The starting design was a nanobody modelled against the ribosomal silencing factor RsfS from Ichthyocystis, with all three CDRs touching the target.

Target sequence: MDDLLHQLIINTLETHKAQDVVFLDTSSFSTIFDSMIVASVGNPRHVQALGRYLVEALRKDKYQIVGVEGEGDGNWILIDAGVTIIHIMLTEVREYYAIEELWNKSPGSSRK

Starting nanobody: EVQLVESGGGLVQAGGSLRLSCVASGITYPMLAGAWYRQPPGNERDWVATIVPTITLYADSVKGRFTVSRDNAKNTLYLQMNSLEPEDTATYYCWDNGEKIWGQGTLVTVSS

Here is the predicted structure of the unmutated complex.
Amino acid sequence: MDDLLHQLIINTLETHKAQDVVFLDTSSFSTIFDSMIVASVGNPRHVQALGRYLVEALRKDKYQIVGVEGEGDGNWILIDAGVTIIHIMLTEVREYYAIEELWNKSPGSSRK
Amino acid sequence: EVQLVESGGGLVQAGGSLRLSCVASGITYPMLAGAWYRQPPGNERDWVATIVPTITLYADSVKGRFTVSRDNAKNTLYLQMNSLEPEDTATYYCWDNGEKIWGQGTLVTVSS
């Protein structure tokens, strides 16, 4: 159920003022998950709060949460929702690691 | 100032194993987003594996045989290569996506 899950995630992120929300189709180079969503916010407390809001939204609608990483430091929270991986990052941390570029350079990561 | 140094390459018979290391120095943040590439003789540099927090991805040609891992305390990426084939012969390069830097490479030669 990718469209409804994707809509829930993006709506939650936007409602809570995440910036530069990006969807990446990863199905061409991963068989474990189909997509990634990356978003940034401006301060560590906002990163932490957004992580909590997203976990709550996923649980309320009975979506699987395989794992959550990075909750404590406010730099980079990763939420594994099974078919979709969500990255919530402090803006400067997102710019530094640039994981979107890394995916785009992998075989099969370009638009078809 | 910033350097990646690969080591662990060498000559190995088909079916053998090697463990490559990539040690980072002078980096700003931990090496959380990294990759291994390889350049076979006379060919272009090909993607092998990517590691980010909780996620590892592999090129189809190495899935099940190679394992990428990370030791953040040592700023080191590893590539465990098992069941090596002559087609794995290449110079292997480490990439740190945060600092946007390559290592110098380590040569792996797999003989039949």

Residues are numbered sequentially along each chain, not by an antibody scheme. CDR1 lay against the target's helical Y96 and Y97 and its strand residue W76. CDR2 reached from target E69 and W76 across to F29, F33, L102 and W103, while CDR3 hydrogen-bonded to target Y96 and the backbone of Y97 and A98. All structures and outcomes here were computed, and none was confirmed by experiment. Each trial mutated the baseline, the best design up to that point.

## Trial 1: positions 30 and 97

P to I at position 30 in CDR1, with N to I at position 97 in CDR3, gave far lower predicted affinity. Binder P30 had made a backbone hydrogen bond to target Y97, and binder N97 had bonded to the backbone of target Y97 and A98. Isoleucine's side chain cannot replace those asparagine bonds, but the mutant had no reliable pose to confirm the cause.

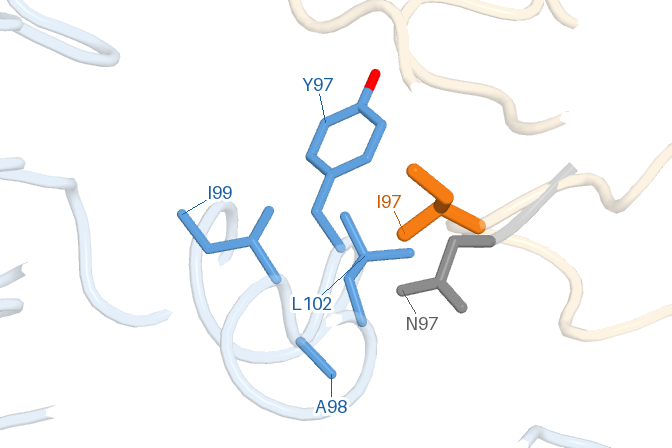
N to I at binder position 97 near target Y97, A98, I99 and L102, with the old side chain gray, the new one orange and target residues blue. In every panel, a dashed line is a polar contact in that particular model; only those that persist from model to model count as bonds in the text.

## Trial 2: position 57

L to V at position 57 in CDR2 left predicted affinity about the same. The shorter valine kept contact with target F29 but lost W103, and binder T54 slipped off target E69. Leucine's extra reach appeared dispensable.

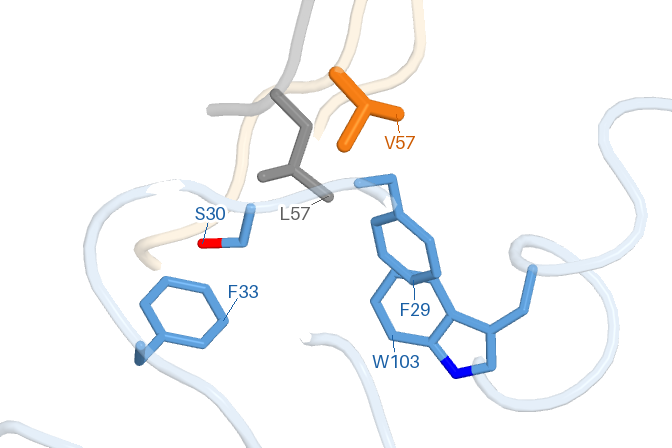
L to V at binder position 57, with target F29, S30, F33 and W103.

## Trial 3: positions 33 and 98

Predicted affinity fell sharply with A to P at position 33 in CDR1 and G to N at position 98 in CDR3. Binder A33 had rested on target Y97, while binder G98 grazed target Y96 and Y97. The mutant could not be placed confidently. Both mutations restrict the backbone and add bulk, so either could have disturbed the fit.

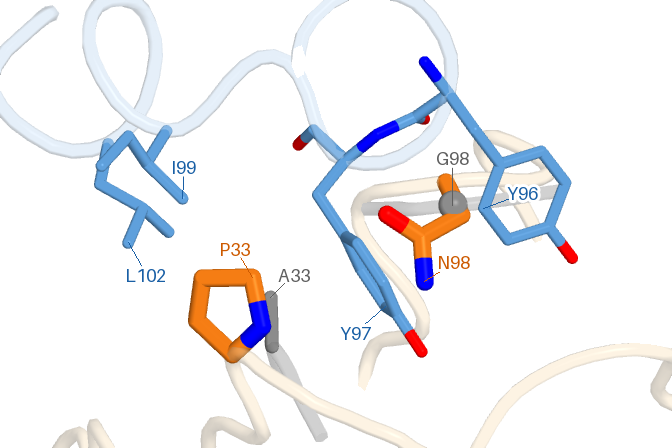
A to P at binder position 33 and G to N at 98, near target Y96, Y97, I99 and L102.

## Trial 4: positions 29 and 30

Two CDR1 mutations, Y to S at position 29 and P to T at position 30, made predicted affinity much lower. Binder Y29 had covered target Y96 and Y97, with P30 bonded alongside. No dependable pose emerged, though losing both a large side chain and proline's rigidity may have loosened the loop.

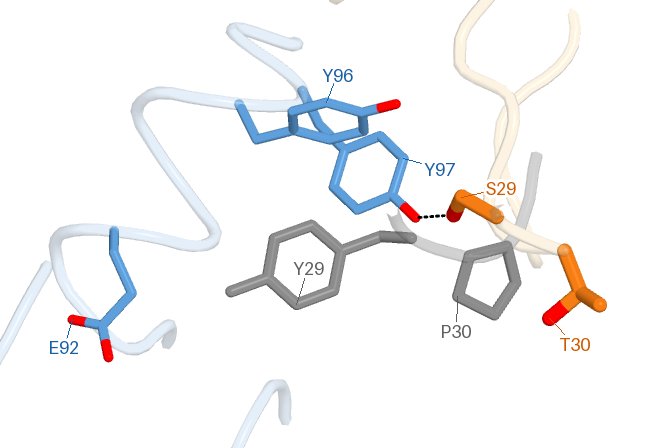
Y to S at binder position 29 and P to T at 30, near target E92, Y96 and Y97.

## Trial 5: position 53

With P to L at position 53 in CDR2, predicted affinity was far higher. Proline had touched only target W76, whereas leucine also reached L78. Binder V52 gained contact with target W76, and binder I55 with target L78. The longer nonpolar side chain apparently seated CDR2 more fully on this hydrophobic strand surface. This design became the baseline.

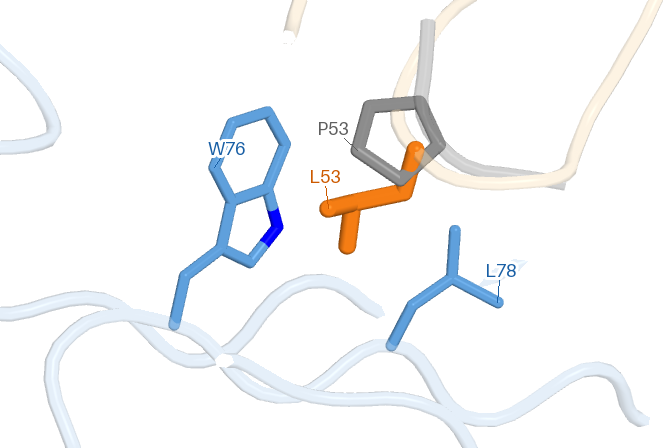
P to L at binder position 53, against target W76 and L78.

## Trial 6: positions 52 and 57

V to I at position 52 and L to S at position 57, both in CDR2, hardly moved predicted affinity. Isoleucine added target I99 and L102 to valine's W76 and W103, and framework W47 met target F29. Serine largely gave up leucine's packing on target S30, F33 and W103. The changes may have cancelled, or neither mattered much.

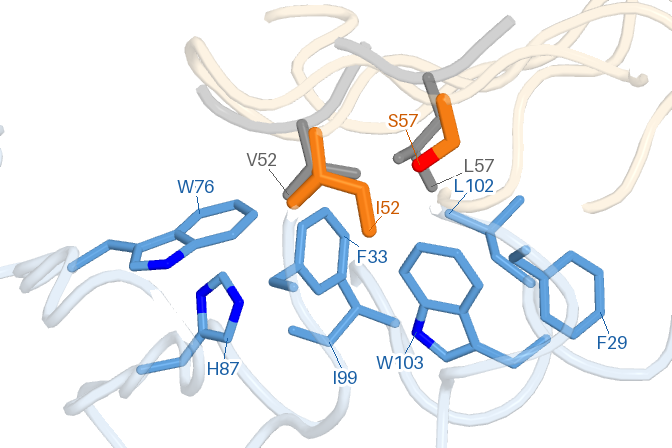
V to I at binder position 52 and L to S at 57, among target F29, F33, W76, H87, I99, L102 and W103.

## Trial 7: position 95

W to M at position 95 in CDR3 lowered predicted affinity. Both side chains only brushed target L102, and binder V52 gained contact with target I99, so the contacts did not explain the loss. The tryptophan may have supported the nanobody's own structure.

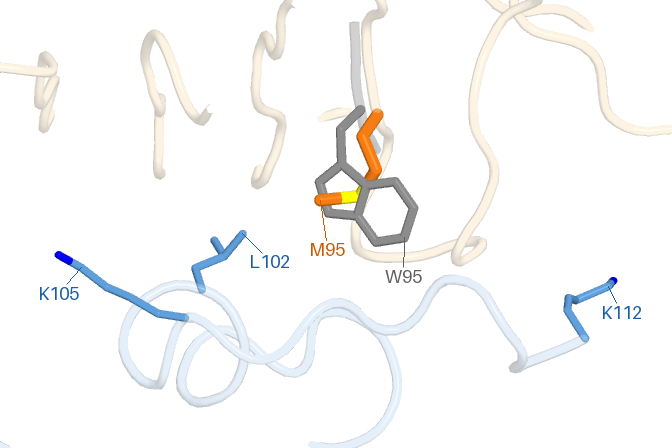
W to M at binder position 95, near target L102, K105 and K112.

## Trial 8: positions 29 and 57

Predicted affinity rose with Y to R at position 29 and L to S at position 57. Arginine, whose long side chain can lie along aromatic rings, still packed on target Y96 and Y97 but lost a backbone hydrogen bond to Y96. Serine kept only target W103. Binder T28 left target Y96, and binder V52 traded target W103 for I99. These contacts offered no clear reason for the gain, and both mutations were carried forward.

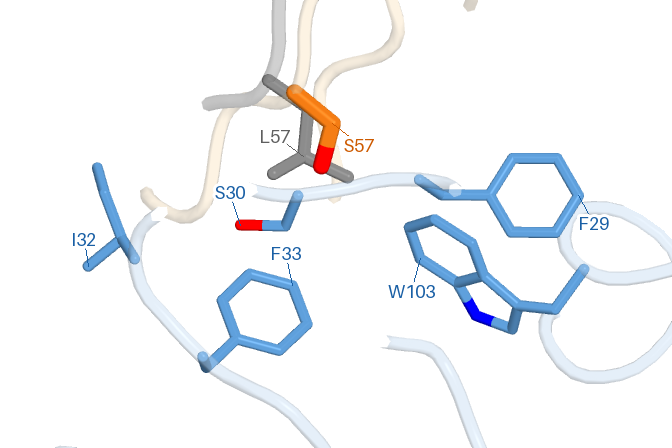
L to S at binder position 57, with target F29, S30, I32, F33 and W103.

## Trial 9: position 58

After Y to L at position 58 in CDR2, predicted affinity was essentially unchanged. Either residue scarcely reached target F29, suggesting a peripheral position. Binder A33 lost contact with target Y97, and binder T54 with target E69, at no evident cost.

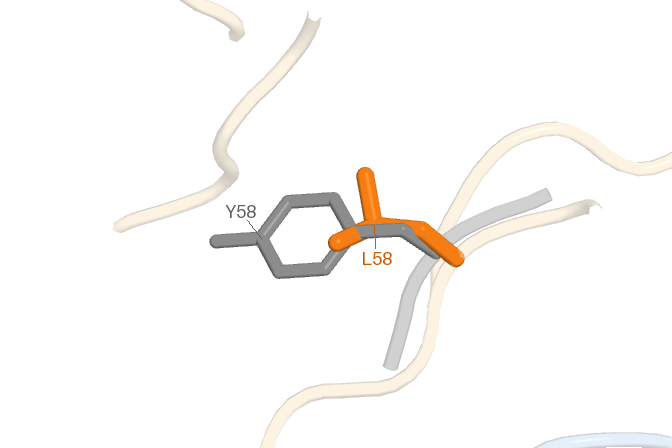
Y to L at binder position 58, with no target residue close enough to draw.

## Trial 10: positions 32 and 99

L to Q at position 32 in CDR1, together with E to W at position 99 in CDR3, lowered predicted affinity greatly. Glutamine kept target Y97 but lost W76. Tryptophan, like glutamate, packed on and hydrogen-bonded to target Y96, and binder V52 regained target W103. The lost packing or the missing negative charge could have been responsible.

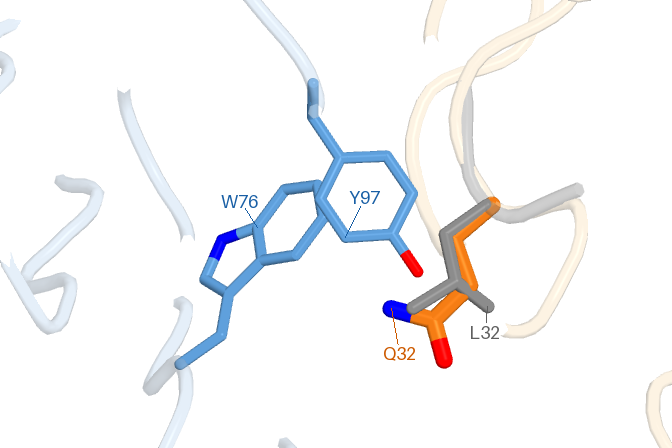
L to Q at binder position 32, beside target W76 and Y97.

## Trial 11: position 28

T to N at position 28 in CDR1 made no appreciable difference to predicted affinity. Both small polar residues sat at the edge of the interface, only skimming target Y96.

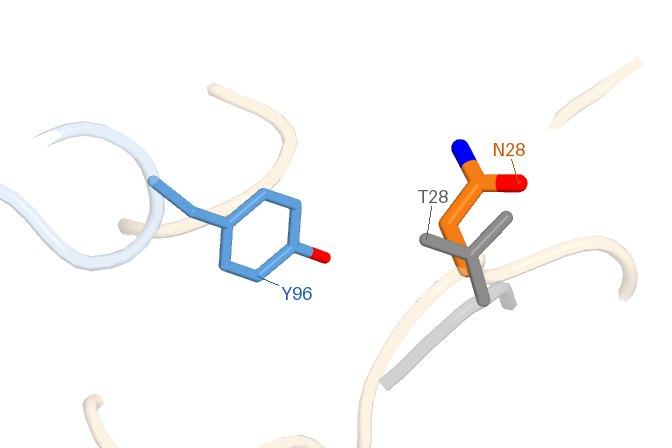
T to N at binder position 28, near target Y96.

## Trial 12: positions 32 and 54

L to N at position 32 and T to S at position 54 in CDR2 gave higher predicted affinity. Asparagine preserved packing on target W76 and Y97 and added a hydrogen bond to Y97. Where threonine had merely touched target E69, serine bonded to it through both backbone and side chain. Binder L53 also reached that glutamate, and framework R70 formed a salt bridge with it. Better pairing of polar groups probably helped, although neither mutation was tested alone. Both joined the baseline.

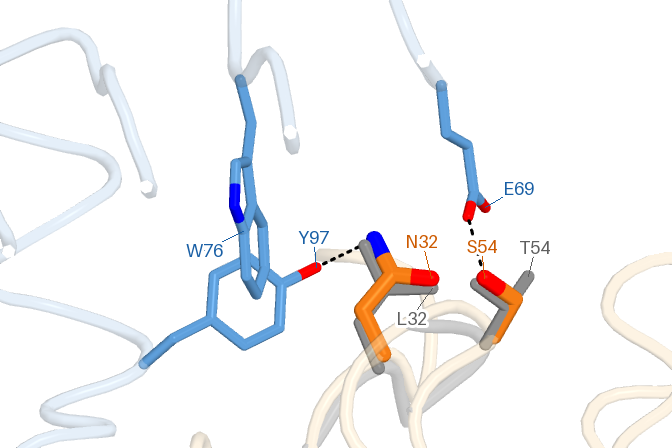
L to N at binder position 32 and T to S at 54, with target E69, W76 and Y97.

## Trial 13: positions 54 and 99

Predicted affinity was far lower after S to N at position 54 and E to F at position 99. Asparagine still bonded to target E69, but the backbone bond disappeared. Phenylalanine packed on target Y96 without a hydrogen bond. Both large losses involving position 99 had replaced glutamate with an aromatic residue, which implicated that change without isolating it.

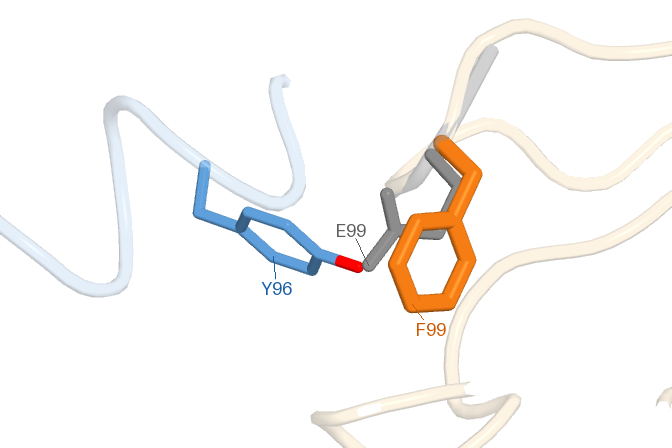
E to F at binder position 99, against target Y96.

## Trial 14: position 53

L to Y at position 53 resulted in lower predicted affinity. Tyrosine retained target E69, W76 and L78 and bonded to the W76 backbone, while binder V52 gained target W103. However, binder R70 lost its salt bridge to target E69. Leucine seemed the right size, reaching further than proline without tyrosine's disruption.

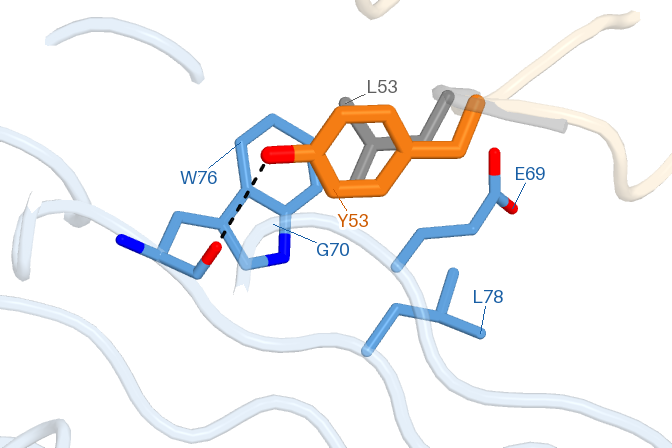
L to Y at binder position 53, with target E69, G70, W76 and L78.

## Trial 15: positions 50 and 58

In CDR2, T to P at position 50 and Y to F at position 58 reduced predicted affinity. Proline added target L102 to threonine's W103 contact, binder V52 also gained target W103, and position 58 remained marginal near target S30. The contacts gave no explanation, though proline may have strained the binder's strand.

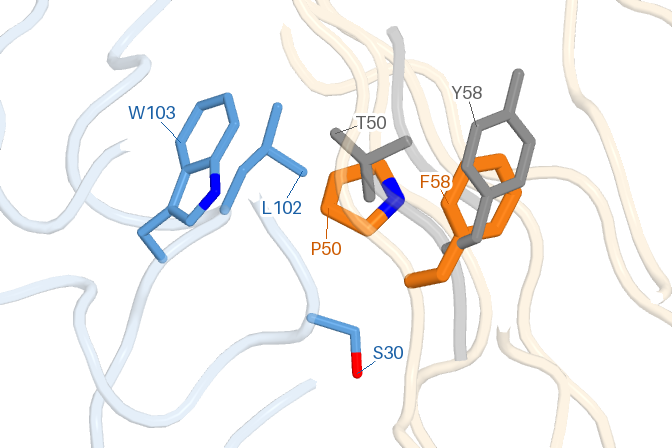
T to P at binder position 50 and Y to F at 58, near target S30, L102 and W103.

## Trial 16: positions 29 and 54

R to Y at position 29 and S to T at position 54, both starting residues, brought predicted affinity down. Tyrosine packed on target Y96 and Y97 as arginine had, and binder T28 and V52 regained target Y96 and W103, respectively. Threonine lost serine's hydrogen bonds to target E69, which also parted from binder L53 and R70. That broken network was the likelier cause, although position 29 could have contributed.

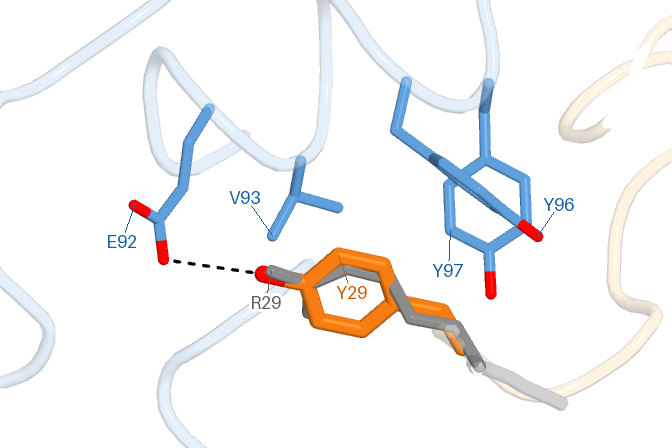
R to Y at binder position 29, near target E92, V93, Y96 and Y97.

## Trial 17: positions 29 and 55

Predicted affinity dropped with R to S at position 29 and I to N at position 55 in CDR2. Serine touched target Y96 but no longer Y97. Asparagine kept target I85 but lost isoleucine's packing on F33 and L78. A new bond from binder K63 to the backbone of target S30 apparently did not offset the reduced coverage.

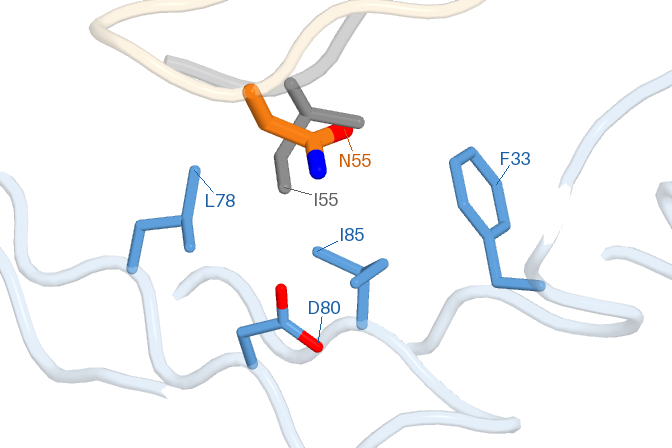
I to N at binder position 55, with target F33, L78, D80 and I85.

## Trial 18: position 33

A to M at position 33 made predicted affinity far lower. Methionine reached beyond target Y97 to W76, I99 and L102, but binder V52 lost target I99 and binder S57 lost target W103. Binder K100 swapped its salt bridge with target E101 for a bond to the Y96 backbone. The larger side chain probably crowded its neighbours out of place.

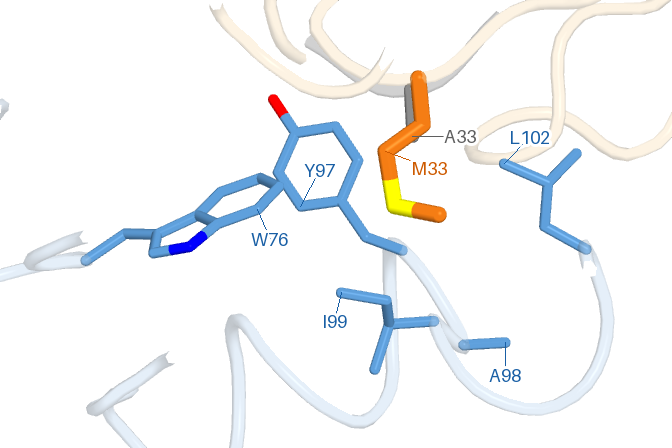
A to M at binder position 33, among target W76, Y97, A98, I99 and L102.

## The final design and its target

The best design came from trial 12, with a confidently modelled interface and far higher predicted affinity than the start. It carried Y to R at position 29, L to N at 32, P to L at 53, T to S at 54 and L to S at 57.

Final nanobody: EVQLVESGGGLVQAGGSLRLSCVASGITRPMNAGAWYRQPPGNERDWVATIVLSITSYADSVKGRFTVSRDNAKNTLYLQMNSLEPEDTATYYCWDNGEKIWGQGTLVTVSS

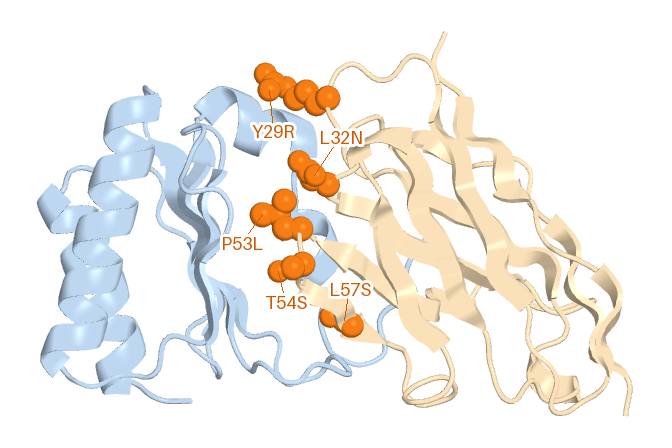
The final complex, with the target pale blue, the binder pale orange and side chains that differ from the start as orange spheres.

The predictions favored medium-sized hydrophobic side chains on the target's W76, L78, I85 and F33 patch. Binder L53 had the clearest support, with V52 and I55 packing beside it. Next to this patch, target E69 seemed to want a small hydrogen-bond donor and a positive partner, supplied by binder S54 and R70.

Around target Y96 and Y97, the favored designs combined packing with polar bonds: a long R29, a rigid P30, a small A33, and hydrogen-bonding N32, N97 and E99. Apart from position 33, evidence for these binder residues came only from paired mutations. Binder K100 and D60 added polar contacts with target E101 and S30 but were never varied, while positions 28, 57 and 58 appeared tolerant.

The predictions argued against extra bulk at binder position 33, tyrosine at 53 and methionine in place of W95. Less certainly, they disfavored aromatics at 99, proline at 50 and asparagine at 55. Added contacts did not reliably raise predicted affinity, especially when they displaced an existing salt bridge.